The target was an archaeal DUF371 domain-containing protein.

Target sequence: MKNNSLYEVIFAHGHKNILASHKTTIEFTKDLELSKKGDCIVAVASSKSLIELNDEFKKRLKKNNSKLAIIIEIEGLTEKIIANGTPKLLLSNTREIVIRKSDYIDDRTLAIKADKAACDLSANLRKKLKDPKKIVKITLWIN

Starting binder sequence: MDEEKFKAIIKDFLEREGFKNFTDKDVEAFFEYIKSLSKSDRKIILSLLSKYGSNLDKMEKFFSEYLKKRKQ

Predicted starting complex, target first:
């Protein structure tokens, strides 16, 4: 049986300035305010940053060939993103979490080689993300 | 109000928001979410929660006292 250290749950909410138009990344931020510059940001007021993820979760994510599912839920809609972890991840940023289609890594990077970016989220889900009263649940699951 | 009643209110709220399969971990994660909010955003969330079995004043008092005890 899997234990609780195989997944993380993060809550956040929408914001009126979320565009979710970025072609190569998805981002969650602890920031409460959002300018339109954040076209990769899909949730604000994230309850956790990378540095706050459980140590065993980080250790498992940093193994070779690790596979991560990112599940975003809002108002009955669900989106699933598949990406990879790698031993090269830093997982140290204190405010932001970034999922990338590329294999670029900085201190904000949670996962690489993602199959979806912000613009690939369904239109109905992206529309709901514009409402600051809508709670967003993000589940990070290592297979 | 006690912590168990607060968590029951969270469960009801999350169900009404469309999250259907809760574990205790999800409820704890939402409680941590409320803790991470600014004072003004926390008030907004507690106001939404108050529809499900308490009032805003009681919930704010409970949460404020809970956070103060944990700072020791």
């Amino acid at each position: 049986m899997k234990n609780n250290s195989l997944y993380e749950v993060i809550f956040a909410h929408g914001h009126k300035n979320i565009l979710a138009s970025h072609k190569t990344t998805i981002e969650f931020t602890k920031d409460l305010e959002l300018s339109k510059k954040g076209d990769c940001i899909v949730a604000v007021a994230s309850s956790k940053s990378l540095i706050e993820l459980n140590d065993e979760f980080k250790k498992r994510l940093k193994k070779n060939n690790s596979k991560l599912a990112i599940i975003i839920e809002i108002e009955g809609l669900t989106e699933k993103i598949i990406a990879n972890g790698t031993p090269k991840l830093l997982l140290s940023n204190t405010r932001e979490i970034v999922i990338r289609k590329s294999d670029y890594i900085d201190d904000r990077t949670l996962a690489i080689k993602a199959d979806k970016a912000a613009c690939d989220l369904s239109a109905n889900l992206r529309k709901k993300l514009k409402d600051p009263k809508k709670i967003v649940k993000i589940t990070l699951w290592i297979n | 109000m006690d912590e168990e009643k607060f968590k029951a209110i969270i469960k009801d709220f999350l169900e009404r928001e469309g999250f259907k399969n809760f574990t205790d971990k999800d409820v704890e994660a939402f409680f941590e979410y409320i803790k991470s909010l600014s004072k003004s955003d926390r008030k907004i969330i507690l106001s939404l929660l108050s529809k499900y079995g308490s009032n805003l004043d009681k919930m704010e008092k409970f949460f404020s006292e809970y956070l103060k005890k944990r700072k020791q």

All structures and binding effects described here are computed estimates that await experimental confirmation.

The first design changed F to I at position 30, in the binder's second helix, where the phenylalanine had rested against target F11 and I135. Predicted affinity decreased sharply, and the binder could not be placed reliably on the target. Isoleucine is also hydrophobic, so the loss suggested a need for the reach or flat face of the aromatic ring.

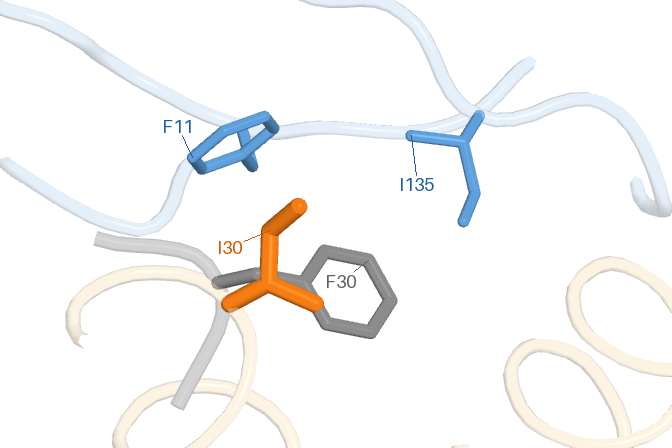
The change of F to I at position 30 beside target F11 and I135, with the old side chain in gray, the new one in orange and target residues in blue. Dashes in these pictures mark polar contacts in a single prediction; the text follows the consensus of the predictions, so the two can differ.

One turn earlier in that helix, D26 formed a salt bridge with target K137. A change of D to N at position 26 was predicted to destabilize the complex, and left the binding geometry uncertain. Asparagine has nearly the shape of aspartate but no charge, which pointed to the ion pair as the useful feature.

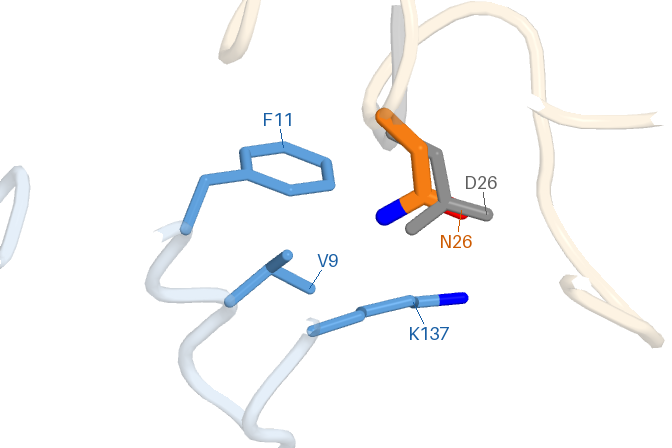
D to N at position 26, with target V9, F11 and K137.

The next design combined Y to K at position 33 with L to F at position 37. The tyrosine, in the second helix, had lain against target F11, A12 and S47, while the leucine, in the following loop, only grazed target A45. The calculation strongly disfavored the pair and gave no dependable arrangement of the chains. A charge in place of the ring beside target F11 was a plausible cause, although the two changes were not separated.

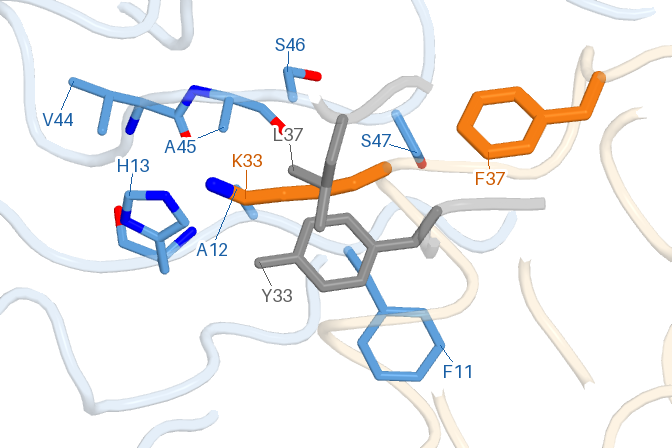
Y to K at position 33 and L to F at position 37, overlaid on the earlier pose near target F11, A12, A45 and S47.

Another design paired F to R at position 19 with L to I at position 37. Both sat in binder loops, F19 against target E73, I135 and K137, and L37 at the edge of target A45. The predicted effect was strongly negative, and no clear binding mode emerged. Arginine may have suited neither the nonpolar I135 nor the positive K137, but a cost at position 37 could not be excluded.

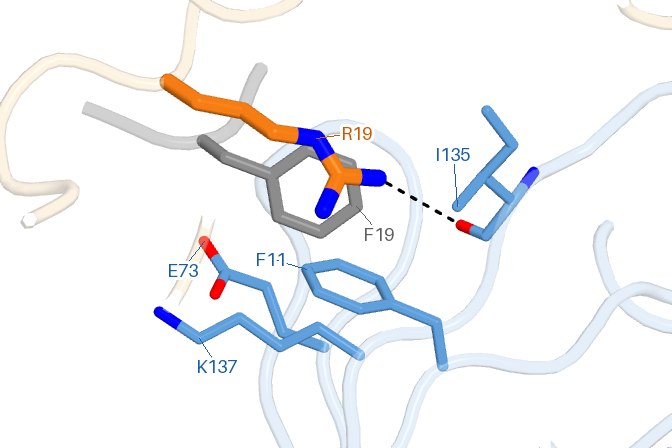
F to R at position 19, with target F11, E73, I135 and K137.

Still on the starting sequence, D was changed to S at position 41, in the third helix, where the aspartate had brushed target H13 and L32. Predicted affinity increased, and this became the working design. Serine kept only a faint contact with L32. Elsewhere, binder Y33 gained a hydrogen bond to the backbone of target A45, and binder K25 lost touch with target N4. The benefit may have come from removing an unpaired charge from the rim of the interface.

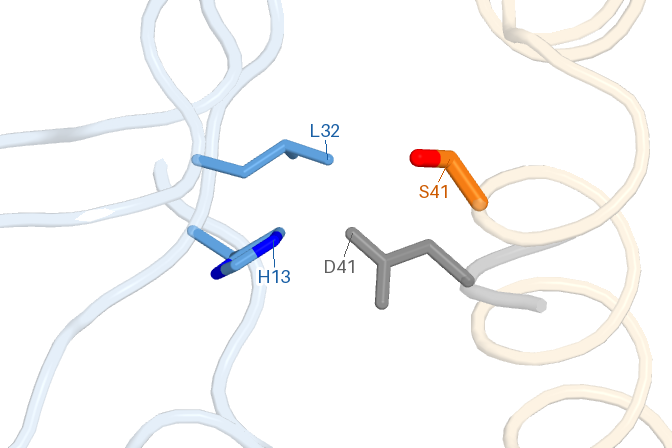
D to S at position 41, with target H13 and L32.

A turn further along, I was changed to F at position 44, where the isoleucine had made no lasting contact with the target. The modelled interface improved greatly, and the change was carried forward. The new ring lay against target H13, and binder L48 gained contact with target I135. Phenylalanine probably spanned a gap that isoleucine could not, offering the histidine a flat surface.

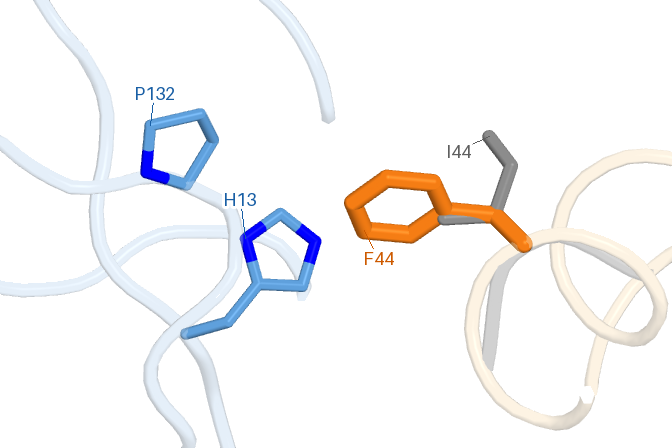
I to F at position 44, with target H13 and P132.

The following design changed Y to W at position 33, where the tyrosine now touched target F11 and S47 and hydrogen-bonded to the A45 backbone. Predicted affinity was essentially unchanged, so tyrosine stayed. Tryptophan preserved those interactions and also reached target A12, H13 and I135, while binder S41 settled against target L32. However, binder E17 lost its salt bridge to target K134, and binder L48 left I135. The gains and losses may have cancelled.

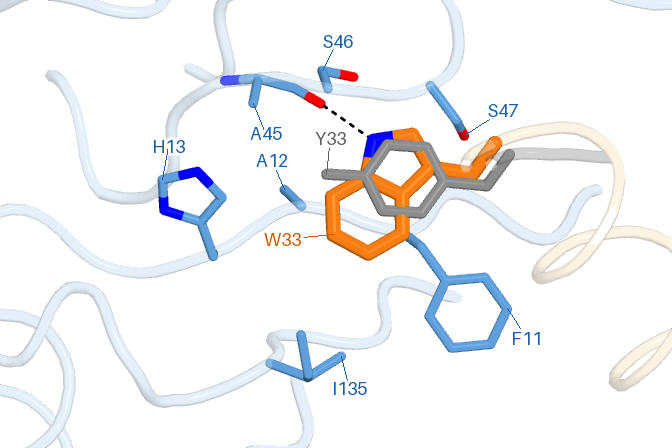
Y to W at position 33, with target F11, A12, H13, A45, S47 and I135.

In the second helix, binder A29 sat against target V9 and F11. The calculation was indifferent to a change of A to V at position 29, which was not kept. Valine touched the same residues, suggesting room for a slightly larger nonpolar group but no reward for it.

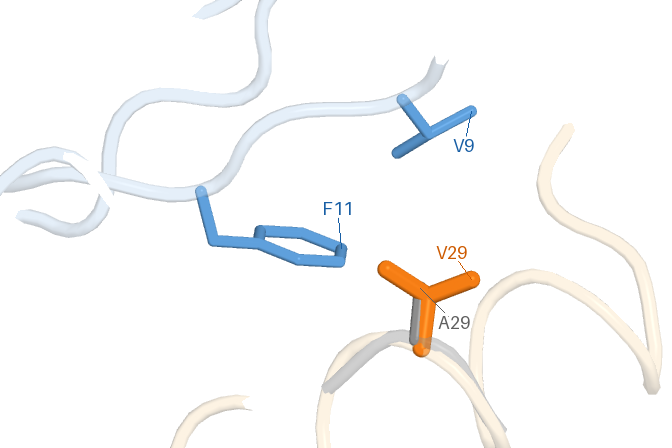
A to V at position 29, with target V9 and F11.

F to V at position 13 was then combined with Y to Q at position 33. Binder F13, in the first helix, had leaned on target I135, and Y33 had engaged target F11, A45 and S47. Together the changes were predicted to destabilize the complex severely, with no trustworthy placement of the binder. Removing both rings probably cost too much nonpolar surface, though the share of each was unknown.

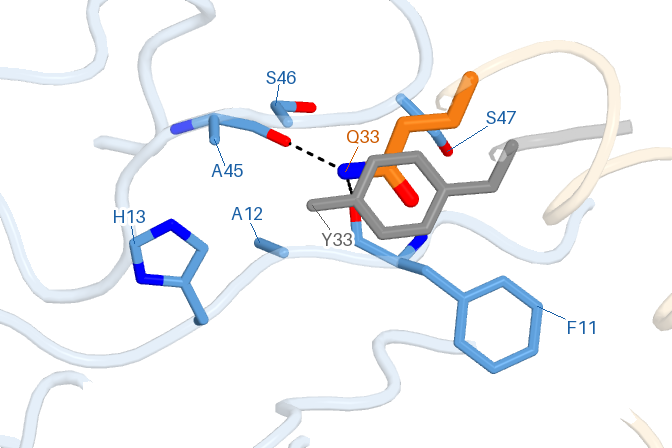
Y to Q at position 33, with target F11, A45, S47 and their neighbors.

Also in the first helix, E was changed to R at position 17, where the glutamate had paired with target K134. A large decrease in predicted affinity followed. Arginine only skimmed target E75 and G76, and the binder shifted. Its Y33 traded target A45 and S47 for A12 and H13, its L14 met target F11, and its D26 lost packing against target K137. The broken salt bridge alone seemed an insufficient explanation, since the tryptophan design had lost it without net harm. More likely, a long positive side chain near K134 disturbed the fit.

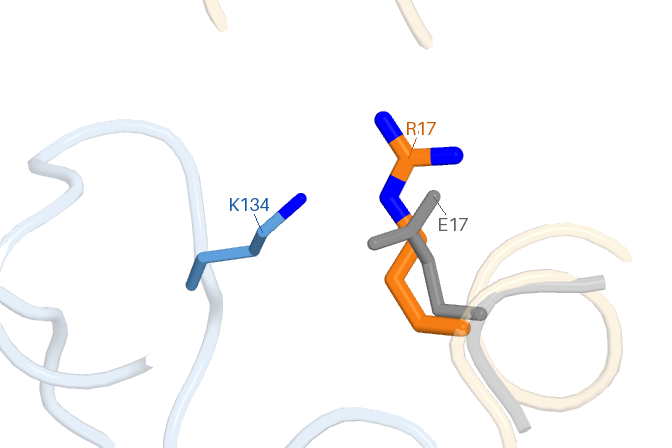
E to R at position 17, with target K134.

E to R at position 17 was next joined by Y to M at position 33, replacing both the partner of target K134 and the ring beside target F11, A45 and S47. The modelled interface deteriorated markedly. Arginine hydrogen-bonded to the backbone of target K133, while methionine retained F11 and S47 but lacked the bond to A45. Binder L14 and S41 gained packing, and D26 and L48 lost some. Because arginine had been so costly alone, methionine's contribution could not be judged.

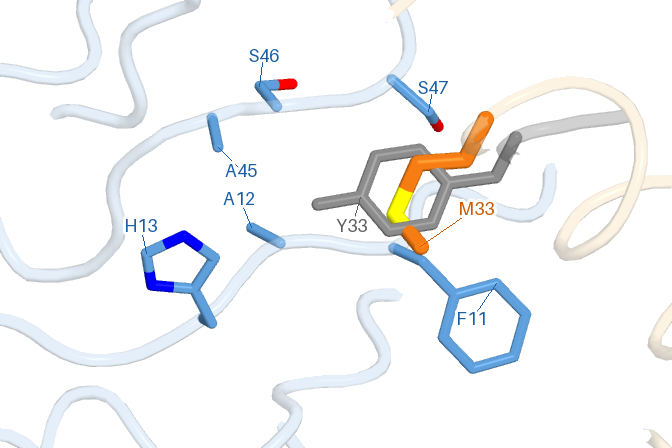
Y to M at position 33, with target F11, A45, S47 and their neighbors.

A single change of Y to E at position 33 replaced the same ring against target F11 and S47. It was heavily disfavored by the calculation, and the binder's position could not be resolved. Glutamate presumably lost the aromatic packing and brought a charge that was costly to bury beside F11.

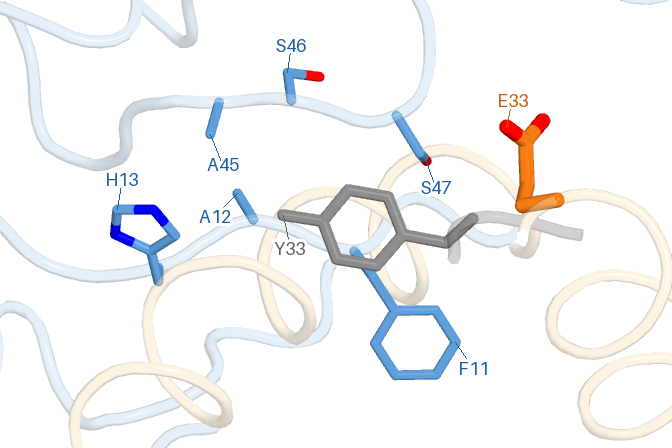
Y to E at position 33, overlaid on the earlier pose near target F11, A45 and S47.

Y to W at position 33 then returned alongside S to H at position 41. The tyrosine had contacted target F11, A45 and S47, whereas the serine scarcely reached target L32. The predicted effect was positive, and both changes entered the working design. Tryptophan made the same broad contacts as before, including the backbone hydrogen bond, and the same interactions of binder E17 and L48 were lost. Binder H41 nestled against target L32 and H13 and hydrogen-bonded to the latter. Since tryptophan alone had been neutral, histidine appeared to supply the gain, though it may have needed tryptophan nearby.

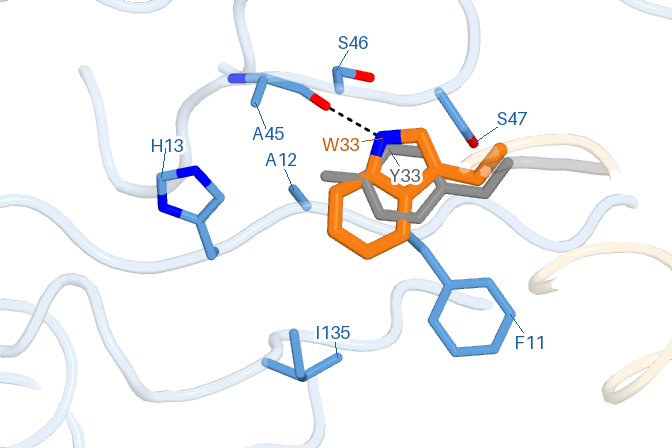
Y to W at position 33, with target F11, A12, H13, A45, S47 and I135.

The next changes were D to N at position 2, near the amino terminus, and S to G at position 36, in the second helix. Neither original residue had engaged the target consistently. Predicted affinity stayed about level, and the pair was not retained. The replacements also made no regular contact, which probably explained the result.

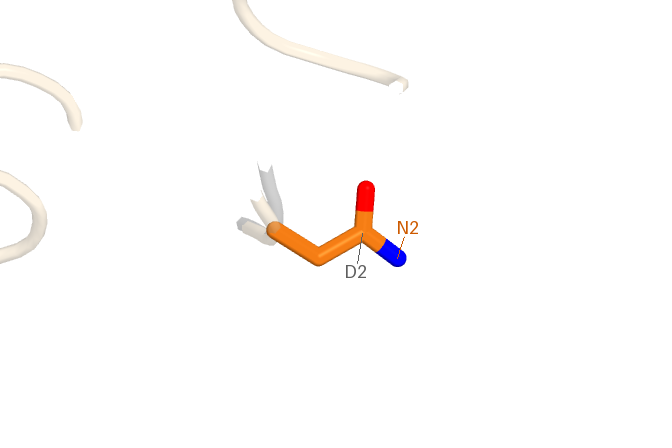
D to N at position 2, with no target residue close enough to be drawn.

S to A at position 54 altered a loop residue that had no settled partner on the target. The predicted effect was neutral, and the working design stood. Alanine found no partner either, so this site seemed to contribute little to recognition.

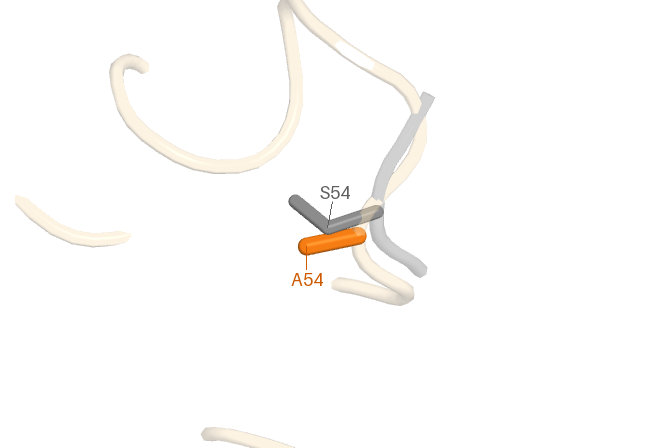
S to A at position 54, with no target residue near enough to show.

L to K at position 14 was combined with K to M at position 25. Binder L14, in the first helix, by now touched target F11, and K25, in the second, lay against target Y7. Predicted affinity decreased steeply. Neither new residue held a target contact, and binder D26 lost packing against target K137. Binder F22 did meet target F11, and binder E17 formed a backbone hydrogen bond with target G76. Placing a charge in the nonpolar cluster around F11 was a likely cause, but the lost Y7 contact may also have mattered.

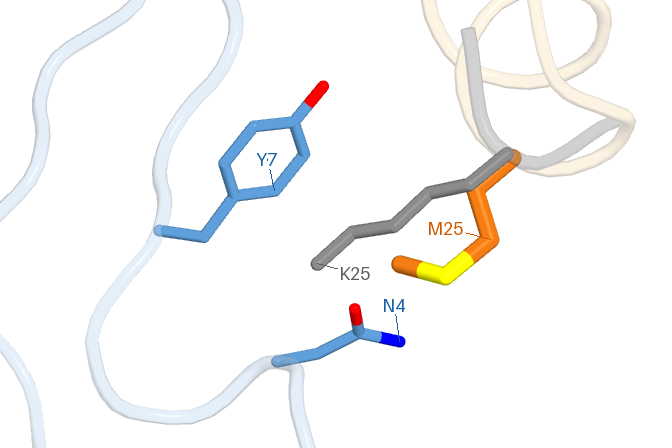
K to M at position 25, with target N4 and Y7.

The best design therefore carried Y to W at position 33, D to H at position 41 (by way of S) and I to F at position 44. The calculation strongly favored it over the start and modelled its interface with confidence.

Final binder sequence: MDEEKFKAIIKDFLEREGFKNFTDKDVEAFFEWIKSLSKSHRKFILSLLSKYGSNLDKMEKFFSEYLKKRKQ

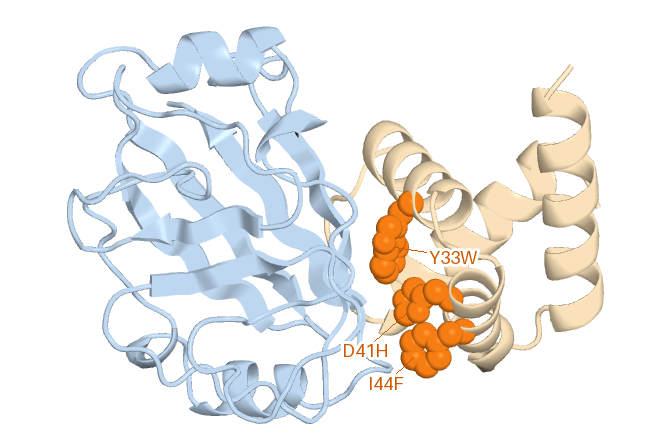
The final complex, with the target in pale blue, the binder in pale orange and the side chains that differ from the start as orange spheres.

Overall, the predictions favored a binder that covered target F11 and I135 with nonpolar side chains: aromatic rings at positions 13, 19 and 30, leucine at 14, and alanine or valine at 29. The evidence for 13, 14 and 19 came only from paired changes. Position 33 was best served by tyrosine or tryptophan, which could both pack against target F11 and donate a hydrogen bond to the target backbone at A45. Around this core, the calculation preferred aspartate at 26 opposite target K137, and phenylalanine at 44 and histidine at 41 against target H13. It disfavored replacing the core rings with smaller or charged groups, neutralizing position 26, and putting arginine at 17 near target K134.